The target is a DUF4387 domain-containing protein.

Target sequence: MKAKKLGELAKTIRSKNAGVNKITFDIIFRDRATYEAVKLSRAITRASMAALYGIGQERISDFVEYDPGLAIKFTIFRRAPSGSAGDGDIFGAQQYAPLLDVPVMLRTTHP

Starting binder: MTEEEAREAFRAFARETYIEMLRRHPEVVANWARRTGGSGSEEDFFDGNFDIIWEALKDYWLELLEQ

Computed backbone of the complex, before any changes:
């Protein structure tokens, strides 16, 4: 059993600010086999993304496994603006950066 | 193997994997610690989030152990 980094498996990982309190994330795969393997691994779920970003699951609004596009998409409400000065970006310029290193547990290819 | 034994095997495996990832992204731990009032260590992050991680992955983990 071997963990690979999500950034090595995905074709595209990106994020986009949606107003002051939301960030949308897209994780797009280049082929169906990889997309299905990553879904099966459960590395990317509402729960695991909440844990990664240190938020409650209720802060994740739109979690969608979009099969026709080989994509997993979700939206996060940031921490409340009243609670943090300068809370426009969890990690400075790159909100999607932790996704690159999310471990994905894959089956070995042994017979 | 019992589910409890499988959970502890997962904890041991996932802890090392998550700590390695968290060391590369120290802002993840820092932001979590600020939000929760914790110590800000990678270990505290993992321990505080383990139940969530396990519930997300347990069915897959149990399937892998059956191989």
């Amino acid at each position: 059993m071997k963990a690979k980094k999500l950034g090595e498996l995905a074709k595209t990982i990106r994020s986009k600010n949606a107003g002051v309190n939301k960030i949308t994330f897209d994780i797009i795969f280049r082929d169906r086999a990889t997309y299905e393997a990553v879904k099966l691994s459960r590395a990317i779920t509402r729960a695991s993304m909440a844990a990664l970003y240190g938020i409650g699951q209720e802060r994740i609004s739109d979690f969608v496994e979009y099969d026709p596009g080989l994509a997993i998409k979700f939206t996060i409400f940031r921490r409340a603006p009243s609670g943090s000065a300068g809370d426009g970006d969890i990690f400075g310029a790159q909100q999607y950066a932790p996704l690159l290193d999310v471990p994905v547990m894959l089956r070995t290819t042994h017979p | 193997m019992t589910e409890e034994e499988a959970r502890e095997a997962f904890r041991a495996f996932a802890r090392e994997t998550y700590i390695e990832m968290l060391r590369r992204h120290p802002e993840v731990v820092a932001n979590w610690a600020r939000r929760t009032g914790g110590s800000g260590s990678e270990e505290d992050f993992f321990d505080g989030n383990f139940d969530i991680i396990w519930e997300a992955l347990k069915d897959y983990w149990l399937e892998l152990l059956e191989q």

Every structure and statement about binding here comes from computation, not experiment.

What happens when the binder's histidine 25, in a loop, is changed to methionine? Computed binding goes down. Neither version has a reliably predicted position on the target, so no contact can explain the drop. The starting design remains the current lead.

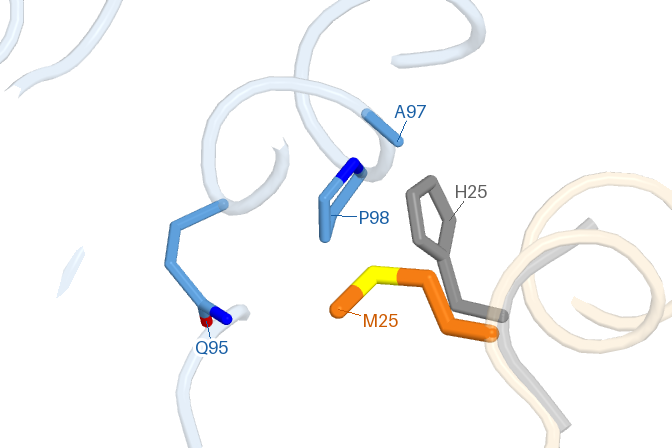
Histidine 25 to methionine near target Gln95, Ala97 and Pro98, with the old binder overlaid on the new pose, the old side chain gray, the new one orange and target residues blue. In every panel, a dashed line is a polar contact in that particular model; the text goes by what most predictions agree on, which may be fewer bonds.

How does the binder fare with phenylalanine 10 to tyrosine and tyrosine 18 to asparagine, both in helix 1? The pair lowers computed binding and is dropped. One change adds a hydroxyl and the other removes a ring, but the placement stays uncertain and their effects cannot be separated.

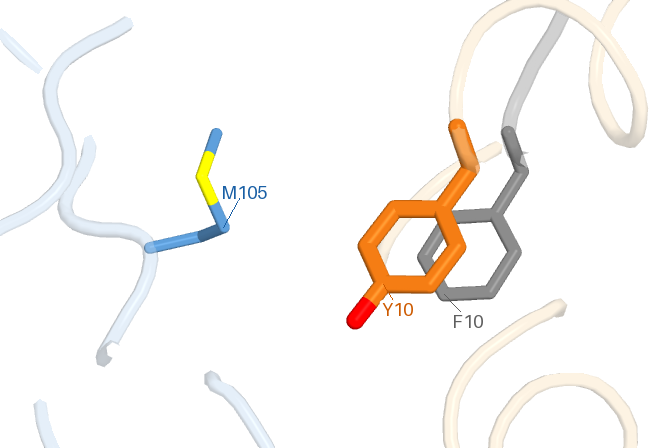
Phenylalanine 10 to tyrosine, with target Met105.

What about arginine 24 to histidine in helix 1, with glutamate 63 to aspartate in helix 3? Again computed binding falls. Both side chains get shorter, no trustworthy interface emerges, and neither change is kept.

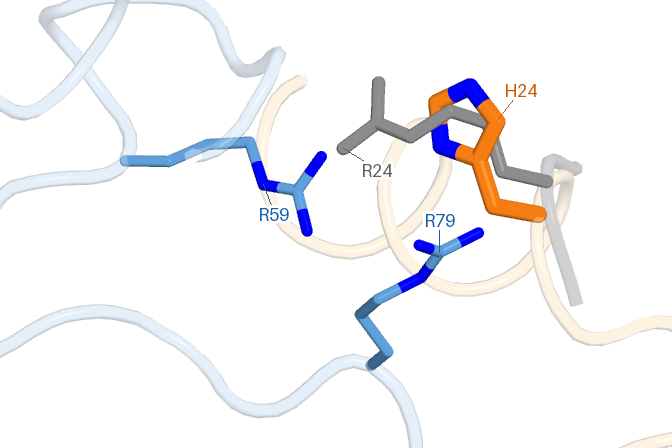
Arginine 24 to histidine near target Arg59 and Arg79, with the old binder overlaid on the new pose.

What follows from tyrosine 60 to aspartate, in helix 3? Computed binding goes down, so Tyr60 stays. A small acid replaces a large ring, but the modelled complex is too uncertain to show why that matters.

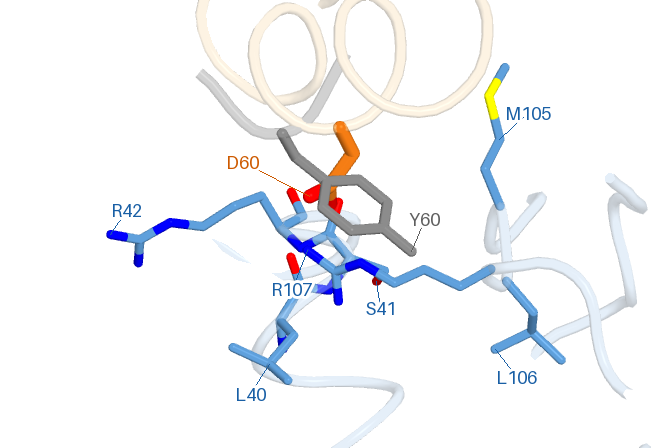
Tyrosine 60 to aspartate, with target Leu40, Ser41, Arg42 and Met105 to Arg107.

Suppose helix 3 takes tryptophan 61 to phenylalanine and leucine 64 to phenylalanine? This trial reduces computed binding. Both positions remain hydrophobic, the binder still has no dependable placement, and the current lead stands.

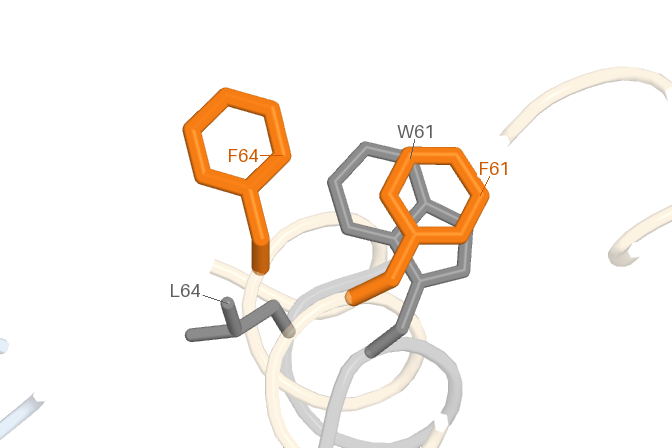
Tryptophan 61 to phenylalanine and leucine 64 to phenylalanine, with the old binder overlaid on the new pose and no target residue close enough to draw.

What does alanine 56 to methionine do in the same helix? It sends computed binding down and is discarded. The longer side chain brings no credible interface to interpret.

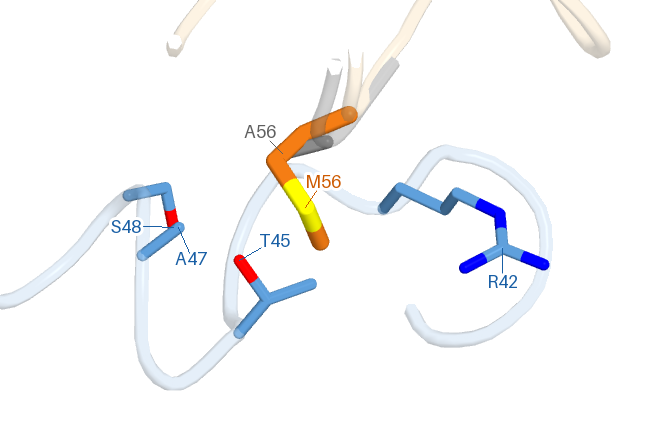
Alanine 56 to methionine, with target Arg42, Thr45, Ala47 and Ser48.

How does arginine 35 to leucine, in helix 2, turn out? Computed binding drops. Trading a positive charge for a hydrocarbon leaves the binder's position unresolved, and the starting design is still the current lead.

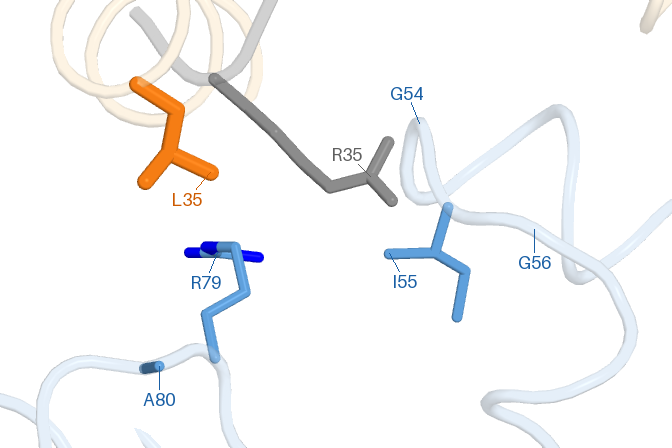
Arginine 35 to leucine, with target Gly54 to Gly56, Arg79 and Ala80.

What comes of leucine 57 to glutamine, in helix 3? Computed binding goes up sharply, and this becomes the current lead. The binder now settles into a credible pose, with Gln57 against the target's Arg42 and Met105. A polar amide may suit the neighborhood of a charged arginine better than leucine does, though there is no reliable earlier pose for comparison.

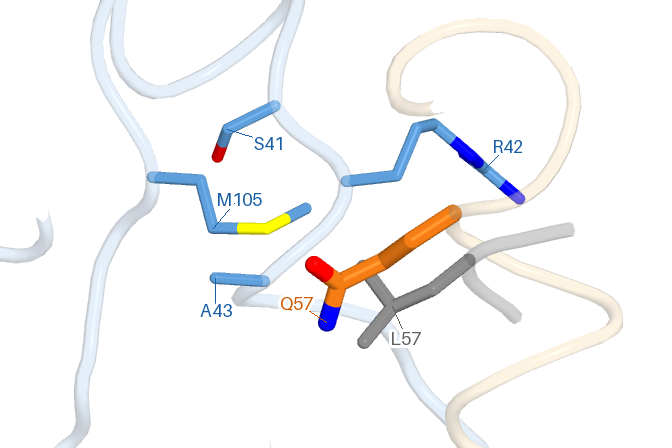
Leucine 57 to glutamine, with target Ser41, Arg42, Ala43 and Met105.

With Gln57 in place, what is the effect of tyrosine 60 to histidine? Computed binding rises, and His60 joins the current lead. Both residues rest against the target's Leu40, Ser41 and Met105 and hydrogen-bond to the Met105 backbone. The smaller ring may fit more comfortably, but the unchanged contacts do not explain the gain.

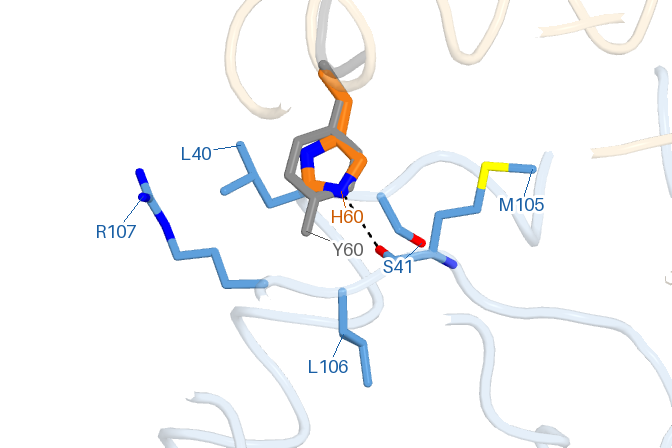
Tyrosine 60 to histidine, with target Leu40, Ser41 and Met105 to Arg107.

What if phenylalanine 13 to aspartate, in helix 1, comes with leucine 64 to isoleucine, in helix 3? Computed binding goes down steeply, and both are rejected. Phe13 lies against the target's Met1, Lys2, Ala3 and Met105, whereas aspartate only grazes the methionines. Ile64 keeps Leu64's contacts with target Met1 and Arg107 but loses Met105 and Leu106. Either change could strip hydrophobic cover from this patch, so neither takes the blame alone.

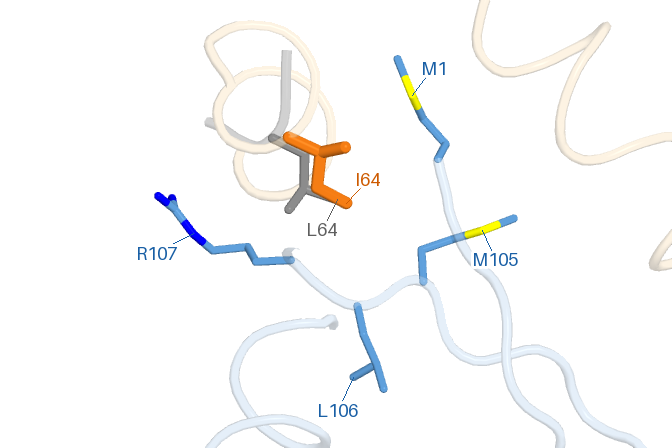
Leucine 64 to isoleucine, with target Met1 and Met105 to Arg107.

How does arginine 35 to asparagine compare with the current lead? Computed binding holds about level, and Arg35 stays. Arginine leans on the target's Gly54 and Ile55, while asparagine hydrogen-bonds to the Gly54 backbone. One modest interaction with this loop seems to substitute for another.

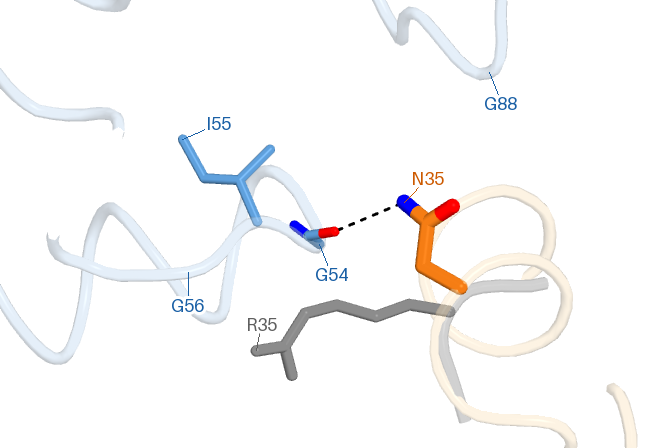
Arginine 35 to asparagine, with target Gly54 to Gly56 and Gly88.

What does glutamate 20 to lysine, a charge reversal in helix 1, bring? There is little change in computed binding, and it is not adopted. Glu20 forms a salt bridge with the target's Lys5, while lysine finds no lasting partner. The bridge apparently contributes little, as is common where water competes for the charges.

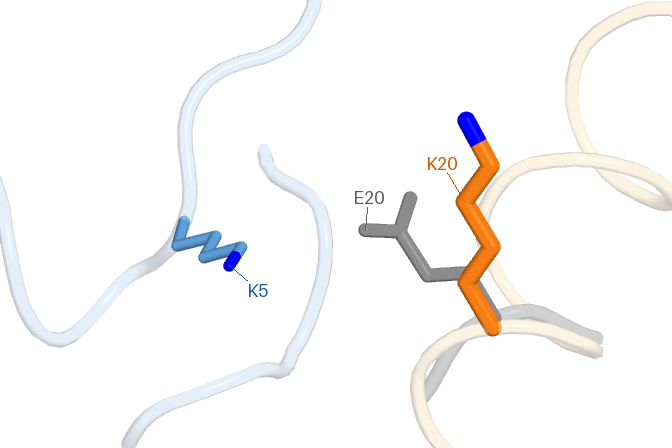
Glutamate 20 to lysine, with target Lys5.

And isoleucine 52 to leucine, in helix 3? Computed binding hardly moves, so Ile52 remains. Leucine keeps the contact with target Ala47 and adds Ser48, but the binder's Asn49 loses touch with target Ala51. These small shifts along a target helix may cancel.

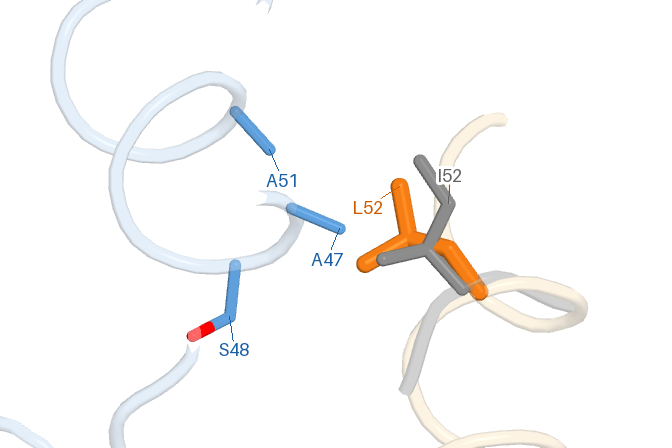
Isoleucine 52 to leucine, with target Ala47, Ser48 and Ala51.

What happens with phenylalanine 45 to methionine and alanine 56 to tyrosine, both in helix 3? Computed binding takes a large fall, and the current lead is retained. Phe45 sits against target Ala51, while methionine only brushes Ala51, Leu52 and Gly54. Ala56 skims target Arg42 and Thr45, whereas tyrosine presses on Ala47 and Ser48.

Elsewhere, the binder's Val28 gains target Tyr53, and its Asn31 gains Ile90 and a hydrogen bond to the Gly54 backbone. But binder Glu20, Met21 and His25 lose target Lys5, Val102 and Asp101, respectively. The lost ring, the added bulk or both may be loosening the hold of helix 1 and the loop after it.

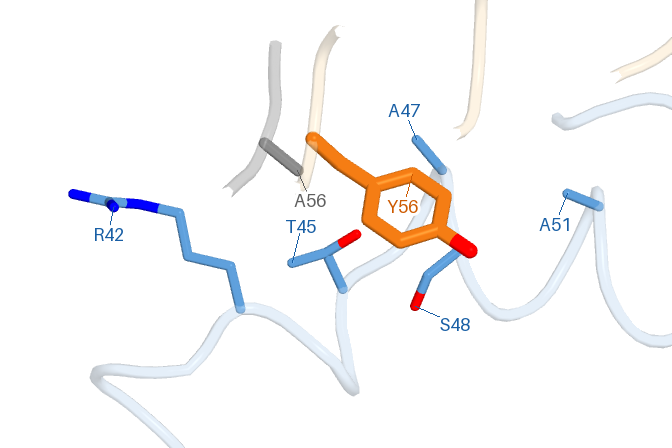
Alanine 56 to tyrosine, with target Arg42, Thr45, Ala47, Ser48 and Ala51.

What results from threonine 17 to tyrosine, in helix 1, with phenylalanine 45 to tryptophan? Computed binding goes up, and both enter the current lead. Tyr17 keeps threonine's contact with target Pro103 and also reaches Ala3. Trp45 still rests on target Ala51 and adds a hydrogen bond to its backbone, which an indole NH can donate and phenylalanine cannot. The binder's Phe13 gives up target Ala3, and its Arg35 gives up Gly54. The larger rings plausibly outweigh those losses, but the trial cannot divide the credit.

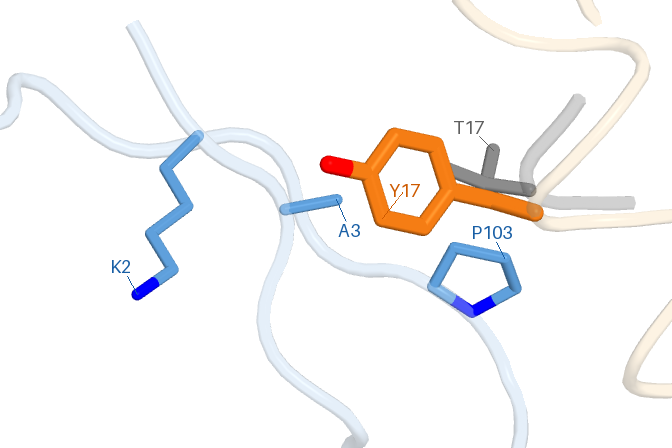
Threonine 17 to tyrosine, with target Lys2, Ala3 and Pro103.

How does the binder respond to phenylalanine 10 to aspartate? Computed binding goes down a long way, so Phe10 stays. The ring covers target Met105, while aspartate touches Met1 instead and the pose shifts. Binder Tyr17 picks up Met105, but His60 loses target Ser41 and its hydrogen bond to the Met105 backbone, and Leu64 loses target Met1. A short, charged side chain is probably a poor cover for methionine, and the disturbance reaches helix 3.

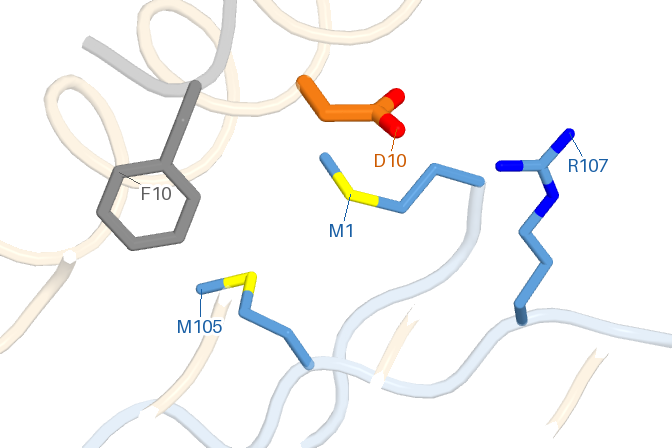
Phenylalanine 10 to aspartate, with target Met1, Met105 and Arg107.

What difference does arginine 35 to tyrosine make? Computed binding is essentially unchanged, and the current lead keeps Arg35. Arginine now touches only target Ile55, while tyrosine spreads across Gly54, Ile55 and Gly56. As with asparagine, rearranging the contact with this loop seems to matter little.

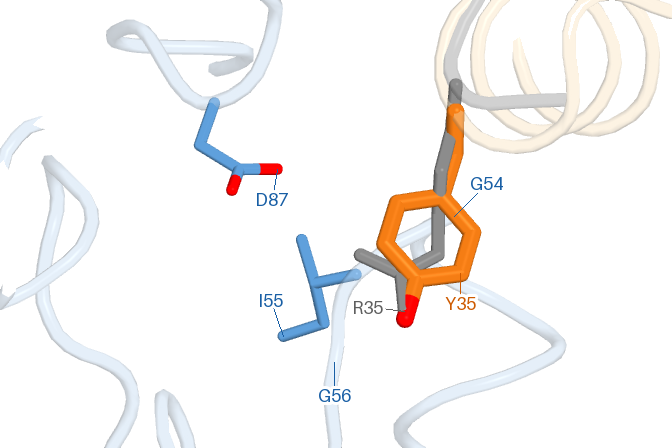
Arginine 35 to tyrosine, with target Gly54 to Gly56 and Asp87.

What about phenylalanine 13 to tyrosine, with leucine 65 to glutamate in helix 3? Down goes computed binding, and neither is kept. Tyr13 retains target Met1 and Met105 and hydrogen-bonds to the backbones of Met1 and Ala3, but loses Lys2. Glu65 gives up leucine's faint contact with target Met1. Binder Arg35 regains target Gly54, while Trp61 loses Met1 and Leu64 loses Met105. The new hydrogen bonds may not repay the looser hydrophobic packing, though either change could be responsible.

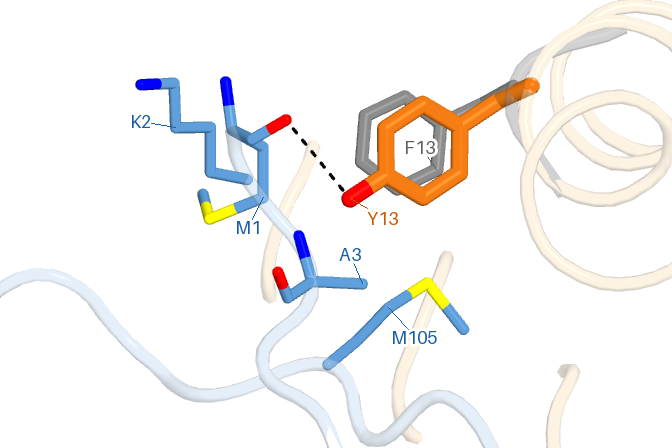
Phenylalanine 13 to tyrosine, with target Met1, Lys2, Ala3 and Met105.

The best design overall carries leucine 57 to glutamine, tyrosine 60 to histidine, threonine 17 to tyrosine and phenylalanine 45 to tryptophan. Its computed binding is far above that of the start, and its interface is predicted with confidence.

Final binder: MTEEEAREAFRAFAREYYIEMLRRHPEVVANWARRTGGSGSEEDWFDGNFDIIWEAQKDHWLELLEQ

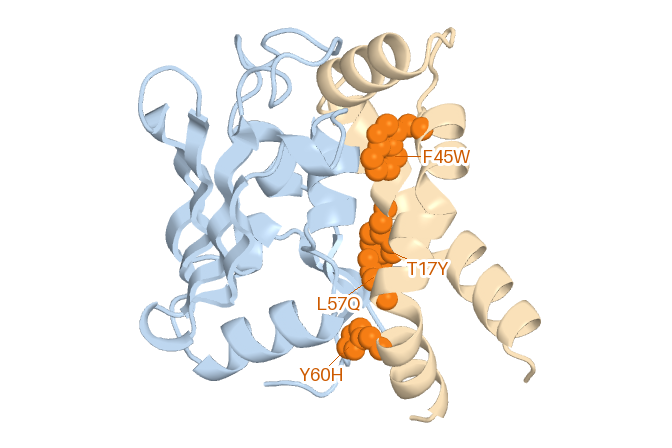
The whole final complex, with the target pale blue, the binder pale orange and the side chains that differ from the start as orange spheres.

The predictions favor hydrophobic cover over the target's Met1 and Met105, supplied by the binder's Phe10, Phe13, Trp61 and Leu64. Beside this patch they favor glutamine at binder position 57, against target Arg42, and histidine at 60, hydrogen-bonded to the Met105 backbone. As a pair, they favor tyrosine at 17 over target Ala3 and Pro103 and tryptophan at 45 against Ala51. Binder Met21, Arg24, His25 and Val28 extend the modelled interface around target Leu52, Pro98 and Asp101, with Arg24 and His25 giving the aspartate polar partners, although the trials say little about their individual worth.

In the docked design, binder positions 20, 35 and 52 accept the alternatives tried with little predicted effect. The predictions argue against aspartate at 10 and, less certainly because they come from paired changes, against polar groups at 13 or 65, isoleucine at 64, and methionine at 45 with tyrosine at 56. Extra contacts or hydrogen bonds do not raise computed binding in trials where the established packing comes apart.